The target is a TipAS antibiotic-recognition domain-containing protein from Gammaproteobacteria.

Target sequence: MNDHSSFYFQSYEQWRHAITVRCNITLTSEYARTRIAALNDASDTHTKEFAAKYGEAYLNQVIDWFSRAEQEA

Starting antibody Fv: VH: QVQLQHSGGGLEQPGGSLRISCAASGFDISEYPMSWVRQAPGKGLQWVSTISGYRGITHYADSVRGRFTVSRDTSKNMVYLQMNSLRVEDTALYYCVKGFFPDQFWGQGTLVTVSS VL: DIQMTQSPATLSVSPGETVTLSCRASQSVRDSVAWYRHKAGQAPMILVSGASSRASGAPARFSGSGYGTEFTLTITSLQSEDFAVYYCLQYYTYPLTFGQGTKVEVK

The predicted pose of the binder on its target:
């Protein structure tokens, strides 16, 4: 698979739909909190790979969406 | 329909301060990143600052860090840029921008002039 | 900071021609590049993001390509509204940085 293919969600609603419907994940406060912690962890391997692929600016956007999901759960 | 209404531009002296504003309608600013982009006379576009939608995390261009503060009032759906310690090179048309990528909406801009 | 360098600085062409504008990043930004058309007296218009994804509302004659450090915008069959300044922007990392612009002017 080509590593240069990237997909960026356009909105919170699109991102949330992908997480909850396409990936079949229940977006609980606990799940969101766990993801926020991992995404803020500079040593986390998956976070490093995400940041390298999509850039730090989009990583911050995804953290923002999880933060909204945590609050609204 | 999305609208961004600018206000607060004008003339200032070097070393002075000015606040410019962007009133949003048709969307909730807490749901999108909001940015300031400027263009000095005869120059290209320069990104100035971004504030994230939910957390309100701010980022600044090196040339304005420590002098400019982006902020917002989500209850009024307003975005602000407080510009302190103004310099002649801050003279520009300042655009308010809704969103990150791919979709954006740009306001028409407000002119800030800094001259002695 | 990542520098974005555009070429050429100015391009003189006739309506109906096909043109290609170039943008080079000082380090890899993968595909986190957008292109804008900026006509005098108007707000900039986003044309492309993700290096190659045409923005909603952008005319079909605009196409982008590139990955890593080298990026292009192609405009087929130039229209009168396409005589403007074009900017590339990297949004891979903060600070976000524009190229210096390419002016496309009528010959």
């Amino acid at each position: 698979m080509n590593d240069h293919s990237s997909f960026y969600f356009q909105s919170y609603e699109q991102w949330r739909h992908a997480i909850t419907v396409r990936c079949n994940i229940t977006l609980t406060s606990e799940y969101a909190r766990t993801r926020i912690a991992a995404l803020n962890d500079a040593s986390d391997t998956h976070t490093k790979e995400f940041a390298a692929k999509y850039g730090e600016a989009y990583l911050n956007q995804v953290i923002d969406w999880f933060s909204r999901a945590e609050q609204e759960a | 329909q999305v609208q961004l209404q600018h206000s607060g531009g004008g003339l200032e002296q070097p070393g002075g301060s000015l606040r410019i504003s962007c009133a949003a309608s048709g969307f909730d600013i807490s749901e999108y990143p909001m940015s300031w982009v400027r263009q000095a006379p005869g120059k290209g576009l320069q990104w100035v600052s971004t504030i994230s939608g939910y957390r309100g995390i701010t980022h600044y261009a090196d040339s304005v860090r420590g002098r400019f503060t982006v902020s917002r009032d989500t209850s009024k759906n307003m975005v602000y840029l407080q510009m302190n310690s103004l310099r002649v090179e801050d003279t520009a048309l300042y655009y308010c921008v809704k969103g990150f990528f791919p979709d954006q909406f740009w306001g028409q801009g407000t002119l800030v002039t800094v001259s002695s | 900071d990542i520098q974005m360098t555009q070429s050429p600085a100015t391009l003189s062409v006739s309506p109906g021609e096909t043109v290609t504008l170039s943008c080079r990043a000082s380090q890899s930004v993968r595909d986190s590049v957008a292109w804008y058309r900026h006509k005098a007296g108007q707000a900039p218009m986003i044309l492309v993001s993700g290096a190659s994804s045409r923005a909603s509302g952008a005319p079909a004659r605009f196409s982008g390509s590139g990955y890593g450090t080298e990026f292009t915008l192609t405009i087929t069959s130039l229209q009168s509204e396409d005589f403007a300044v074009y900017y590339c922007l990297q949004y891979y990392t903060y600070p976000l940085t524009f190229g210096q612009g390419t002016k496309v002017e009528v010959k």

Every structure and outcome described here is computed, and none rests on a measurement.

Round 1 makes the edits H:F100A, L:D31E and L:Y94I (H: and L: mark the heavy and light chains, target residues have no prefix, and each chain is numbered sequentially). The predicted consequence is greatly weakened binding, so the starting design remains the template, the best design so far. In the template, H:F100 rests against target A57, L:D31 hydrogen-bonds to Y8, and L:Y94 lies against E56 and A57 while its backbone bonds to E56. The variant cannot be placed reliably on the target, and the loss cannot be assigned to any one edit.

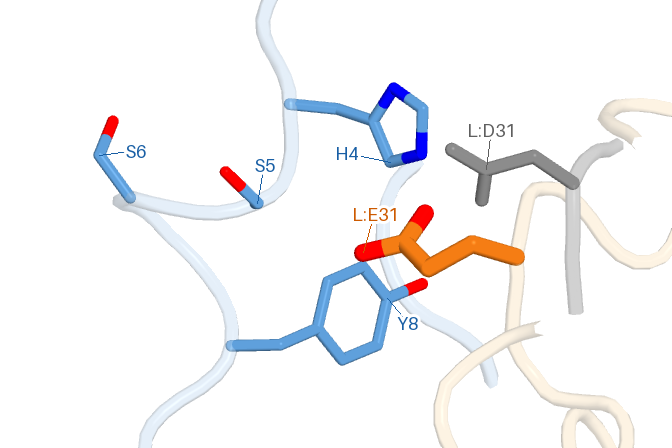
L:D31E, with the old side chain in gray, the new one in orange, and target H4, S5, S6 and Y8 in blue. The close-ups each come from a single predicted structure, whose polar contacts are dashed; a bond that most other predictions lack is treated as absent in the text.

Round 2 combines H:Y54Q, L:S32W and L:Y92F, and by prediction this variant may well bind less tightly than the template. H:Y54 originally covers target S67, R68 and Q71, L:S32 hydrogen-bonds to Y8, and L:Y92 bonds to the backbone of A51 and A52. No dependable complex emerges. Crowding by tryptophan or the loss of either tyrosine could be responsible.

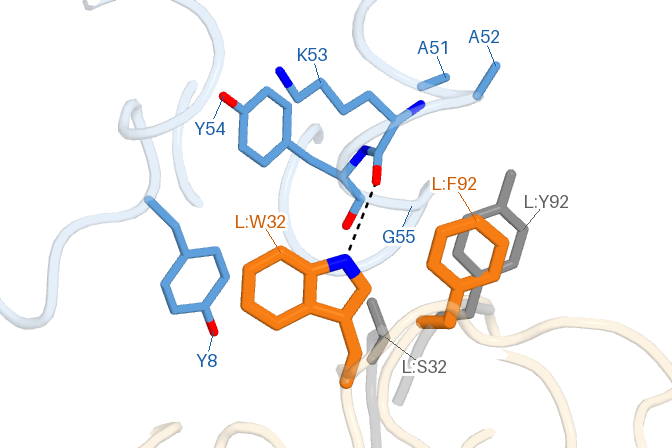
L:Y92F and L:S32W with target Y8 and A51 through G55.

Round 3 introduces H:G53T, H:P102G and L:Y92H, for which weaker binding is computed. In the template, the H:G53 backbone bonds to target D64, H:P102 leans on Q10, and L:Y92 sits against A52, Y54 and G55. The variant's position is uncertain, leaving the separate effects unresolved.

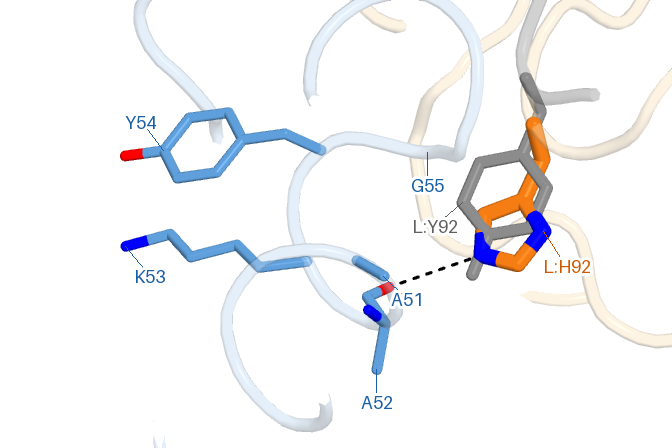
L:Y92H with target A51 through G55.

Round 4 tests H:S52Y, which is expected to associate less readily than the template. This CDR-H2 serine hydrogen-bonds to target D64, whereas the tyrosine variant has no trustworthy bound structure. A rigid aromatic ring may fit poorly against this acidic spot on the helix.

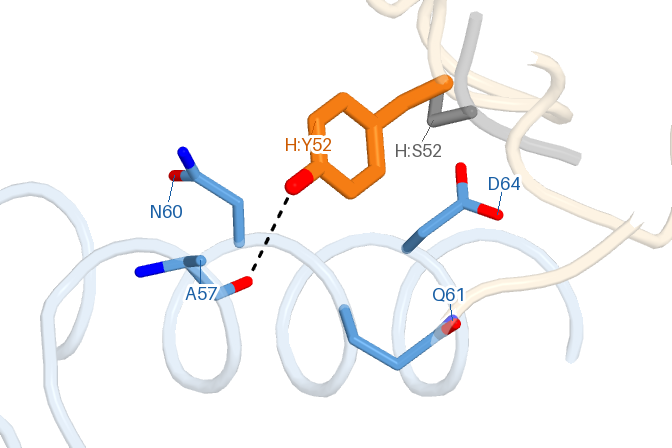
H:S52Y with target A57, N60, Q61 and D64.

In round 5, H:P102G alone appears beneficial to predicted binding and enters the template. The CDR-H3 proline presses against target Q10, which glycine only grazes, but L:D31 gains a hydrogen bond to the backbone of S6. A more flexible loop may let the neighbouring light chain settle better. The loss in round 3 therefore probably involves the other edits made there.

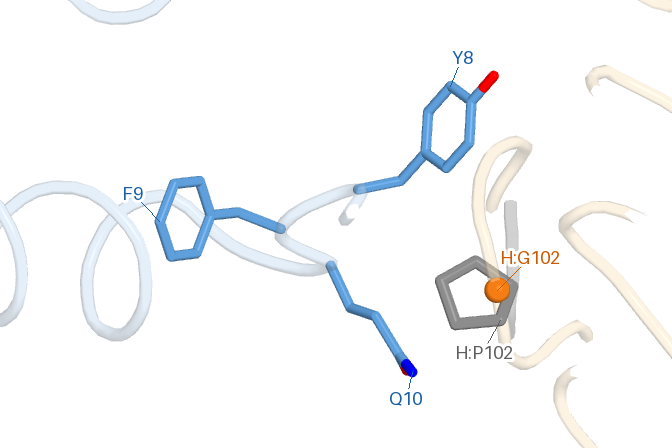
H:P102G with target Y8, F9 and Q10.

With H:S52N in round 6, modelled affinity falls sharply relative to the template. Asparagine gives up the serine's hydrogen bond to target D64 and only brushes N60 and D64. The backbone bond from H:G53 to D64 also disappears. Polarity alone seems insufficient here without suitable geometry.

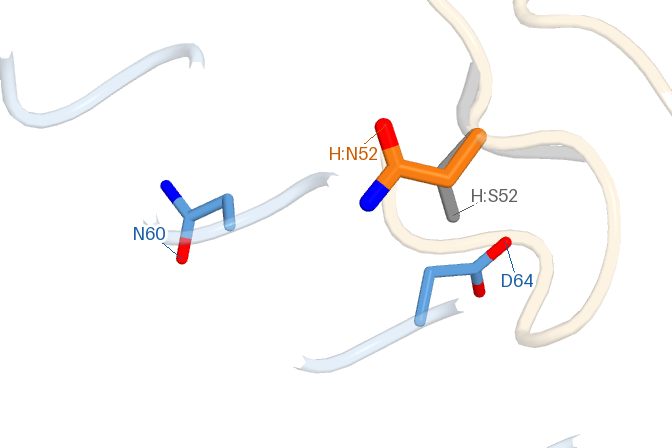
H:S52N with target N60 and D64.

Round 7 brings together H:S52R, H:I57L and L:D31G. The predicted consequence is strengthened binding, and all three edits are carried forward. Where serine offers a hydrogen bond to target D64, H:R52 forms a salt bridge and also bonds to the side chain and backbone of N60. A long, flexible, positive side chain plausibly suits this acidic and polar surface, although its effect is not isolated. Neither H:I57 nor H:L57 makes lasting contact. L:G31 gives up the aspartate's bonds to S6 and Y8 and bonds to Y8 through its backbone instead.

The binder also shifts. H:Y32 gains a hydrogen bond to target R68, H:Y54 leaves R68 and reaches I36, and the backbone bonds from H:G53 and H:Y54 to D64 are lost. H:E31 moves near the like-charged E72.

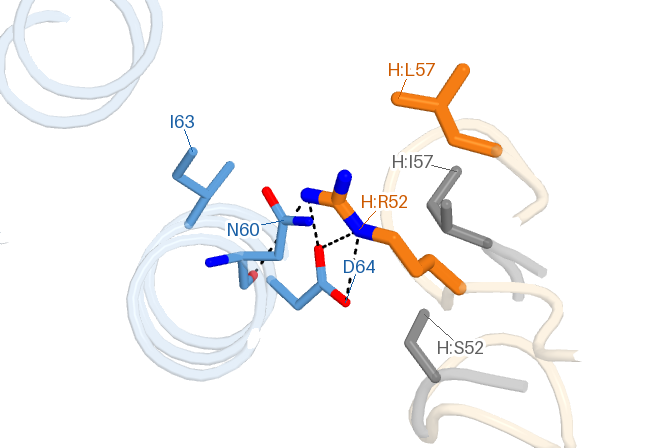
H:S52R and H:I57L with target N60, I63 and D64.

Round 8 makes H:R55Q, which in the model may well bind far less tightly than the template. H:R55 forms a salt bridge with target D64 in the starting design, but by now it has no persistent contact, and glutamine has none either. The binder moves, however: H:R52 loses its bond to the N60 backbone, and H:Y54 loses its contact with I36 and a hydrogen bond to N40. The arginine may thus help to position CDR-H2 indirectly.

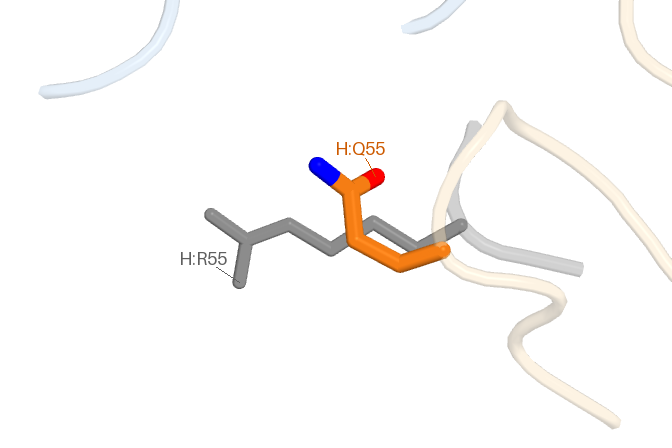
H:R55Q, with no target residue near enough to be drawn.

For L:G31N in round 9, much weaker binding is computed. The glycine's backbone bond to target Y8 vanishes, and asparagine finds no stable partner. The binder shifts, and neighbouring L:S32 loses its backbone and side-chain bonds to Y8. Glycine may permit a CDR-L1 shape that this template needs for approaching Y8.

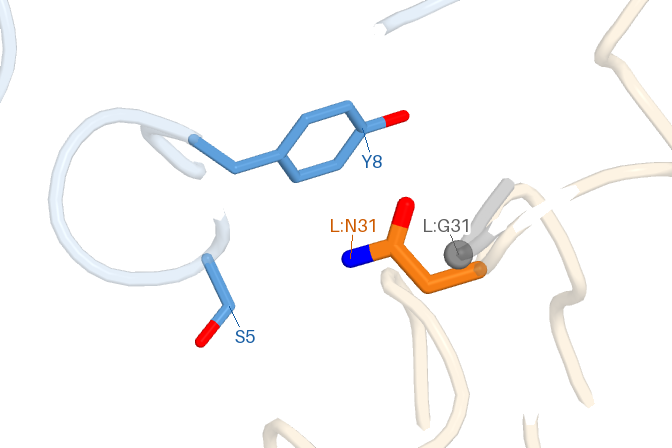
L:G31N with target S5 and Y8.

Round 10 tests H:F101V, which is expected to associate more readily than the template and replaces it. Phenylalanine lies against target Y58 and Q61, while valine makes no sustained contact. In exchange, H:F100 reaches Q61, L:Y67 meets target H4, and H:D103 is no longer close to the like-charged E13. The smaller side chain may let CDR-H3 rearrange, with new packing and reduced repulsion outweighing the lost contacts.

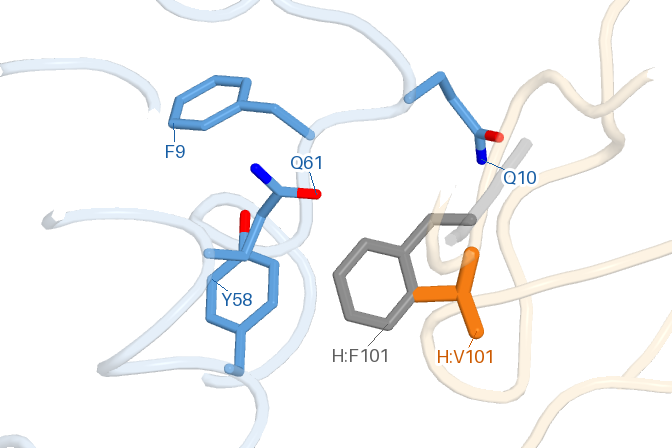
H:F101V with target F9, Q10, Y58 and Q61.

In round 11, the combination of H:Y54F, L:R30A and L:T93I appears highly detrimental to predicted binding. H:Y54 nestles against target I36, I63, D64 and S67 and hydrogen-bonds to N40, whereas L:R30 only skims A52 and K53, and L:T93 only skims E56. The variant has no reliable placement. The missing tyrosine hydroxyl is a plausible cause, but the light-chain edits cannot be excluded.

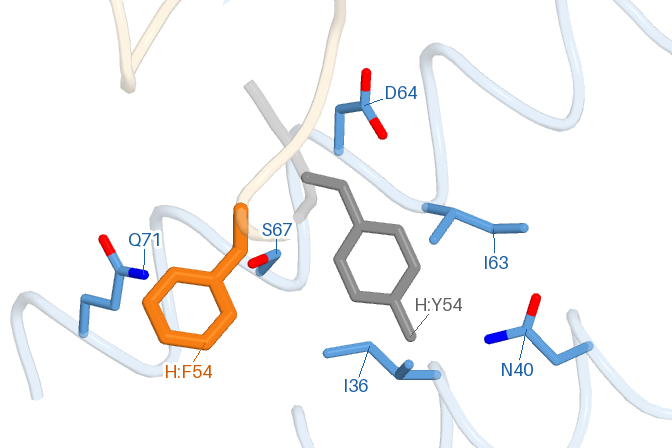
H:Y54F, laid onto the template's pose, with target I36, N40, I63, D64, S67 and Q71.

With L:Y92L in round 12, modelled affinity falls steeply. The CDR-L3 tyrosine fits against target A52, Y54 and G55, hydrogen-bonds to the A52 backbone, and pairs its own backbone with that of E56. Leucine yields no well-defined complex, suggesting that hydrophobic bulk cannot replace the flat ring and its hydroxyl.

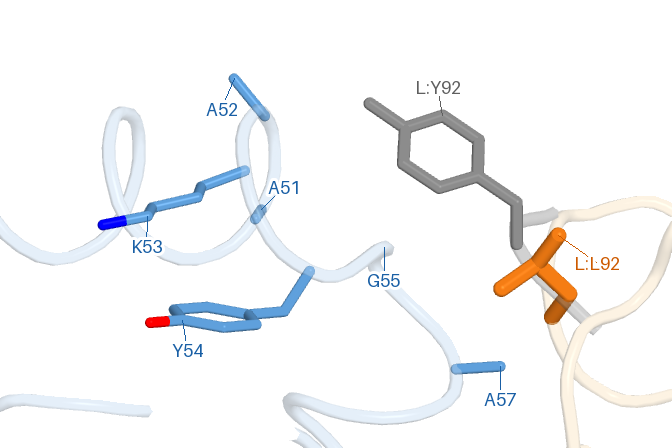
L:Y92L with target A51 through G55 and A57.

Round 13 repeats H:R55Q on the current template, and the predicted consequence is greatly weakened binding. Again neither residue holds a contact with the target. H:Y54 gains Q71 but loses I36, H:R52 no longer packs against D64, and H:Y32 loses its bond to R68. This supports an indirect role for H:R55, though the contacts do not reveal its mechanism.

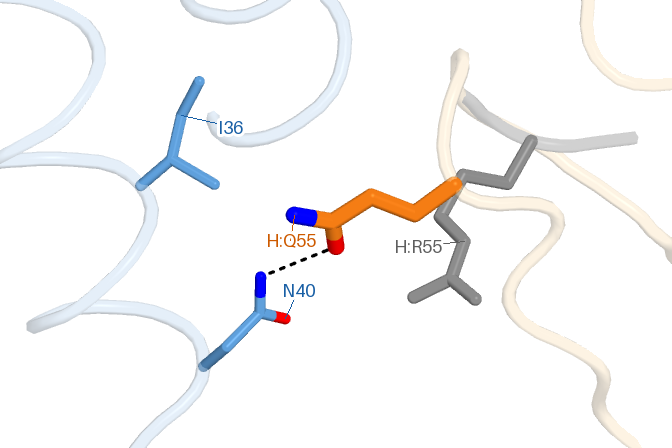
H:R55Q with target I36 and N40.

Round 14 introduces L:Y94R, which by prediction may well bind far less tightly than the template. Tyrosine covers target E56 and A57, bonds to E56 through its backbone, and hydrogen-bonds to N60. Arginine keeps none of these contacts, despite a charge complementary to E56. The shape of the ring may matter more here than charge.

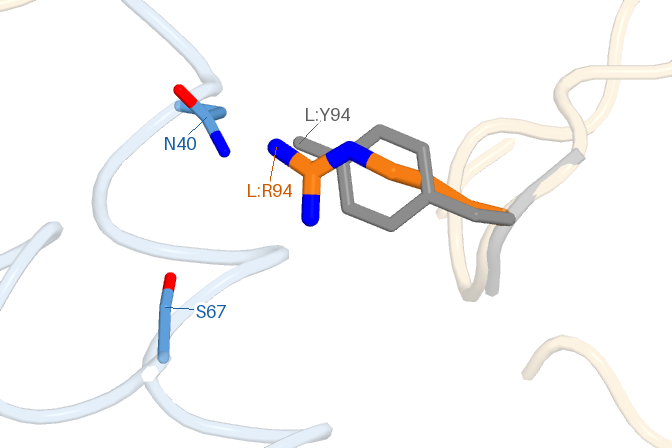
L:Y94R, with the old binder laid onto the new pose, and target N40 and S67.

For L:R54T in round 15, essentially unaltered binding is computed, and the template is retained. Both side chains make only glancing contact with target Q10, consistent with a peripheral role for this CDR-L2 position.

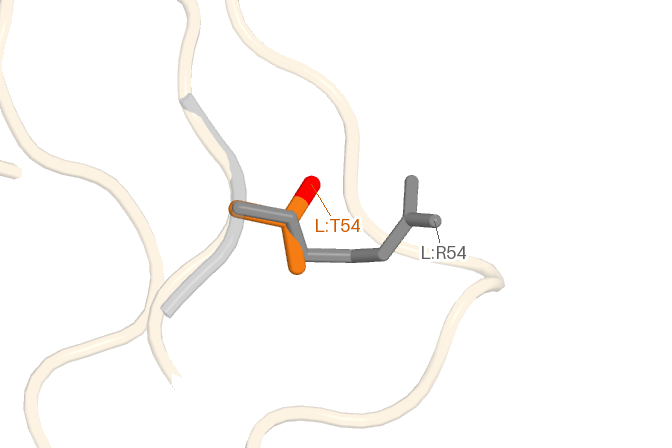
L:R54T, with no target residue near enough to be drawn.

Round 16 tests H:P33R, which is expected to associate far less readily than the template. The CDR-H1 proline scarcely reaches target Q61, so lost contact explains little, and the variant cannot be positioned with confidence. Arginine may crowd the interface, or proline may be needed to shape the loop.

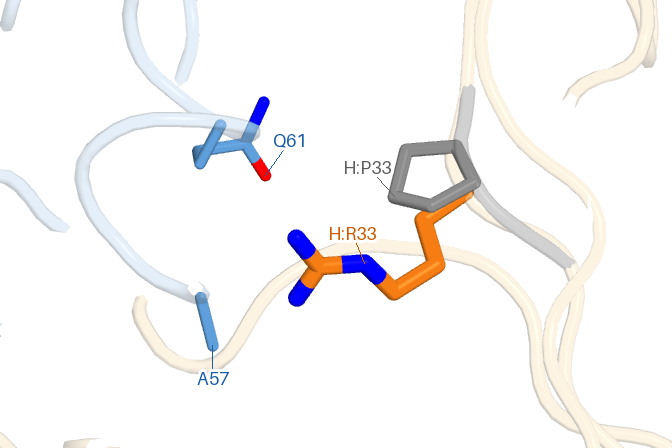
H:P33R, laid onto the template's pose, with target A57 and Q61.

In round 17, H:Y54M, H:G102V and L:R54L together appear highly detrimental to predicted binding. Methionine removes the ring that lies against target I36 and I63 and the hydroxyl that bonds to N40. H:G102 and L:R54 only graze Q10, although valine could restrict CDR-H3. With no credible bound structure, these possibilities remain unseparated.

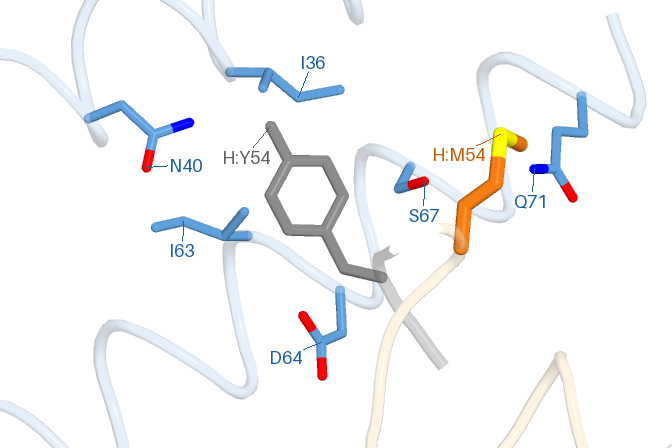
H:Y54M, laid onto the template's pose, with target I36, N40, I63, D64, S67 and Q71.

The best design overall is the template from round 10, carrying H:S52R, H:I57L, H:F101V, H:P102G and L:D31G. It is predicted to bind far better than the starting design, and its interface is modelled with confidence.

Final sequence: VH: QVQLQHSGGGLEQPGGSLRISCAASGFDISEYPMSWVRQAPGKGLQWVSTIRGYRGLTHYADSVRGRFTVSRDTSKNMVYLQMNSLRVEDTALYYCVKGFVGDQFWGQGTLVTVSS VL: DIQMTQSPATLSVSPGETVTLSCRASQSVRGSVAWYRHKAGQAPMILVSGASSRASGAPARFSGSGYGTEFTLTITSLQSEDFAVYYCLQYYTYPLTFGQGTKVEVK

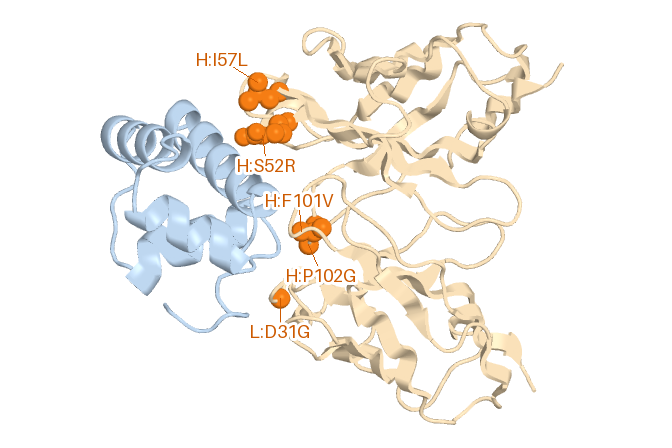
The whole final complex, with the target in pale blue, the binder in pale orange, and side chains that differ from the start as orange spheres.

Against this target, the predictions favor a binder that engages both the helical surface around N60 and D64 and the loop bearing Y8 and Q10. On the heavy chain, they favor a long positive side chain at H:52 for N60 and D64, and tyrosine at H:54 for I36, I63 and N40, though both preferences come from combined edits. H:F100 supplies aromatic packing against A57, Y58 and Q61, while H:E31 and H:Y32 hold R68. On the light chain, they favor tyrosines at L:92 and L:94, which combine packing and hydrogen bonds between A52 and N60. L:S32 and L:Y91 engage Y8.

The predictions also favor small residues beside these contacts, namely glycine at L:31 and H:102 and valine at H:101, and they favor keeping H:R55 and H:P33 despite their minimal contact. They disfavor tyrosine or asparagine at H:52, glutamine at H:55, asparagine at L:31, leucine at L:92, and arginine at H:33 or L:94.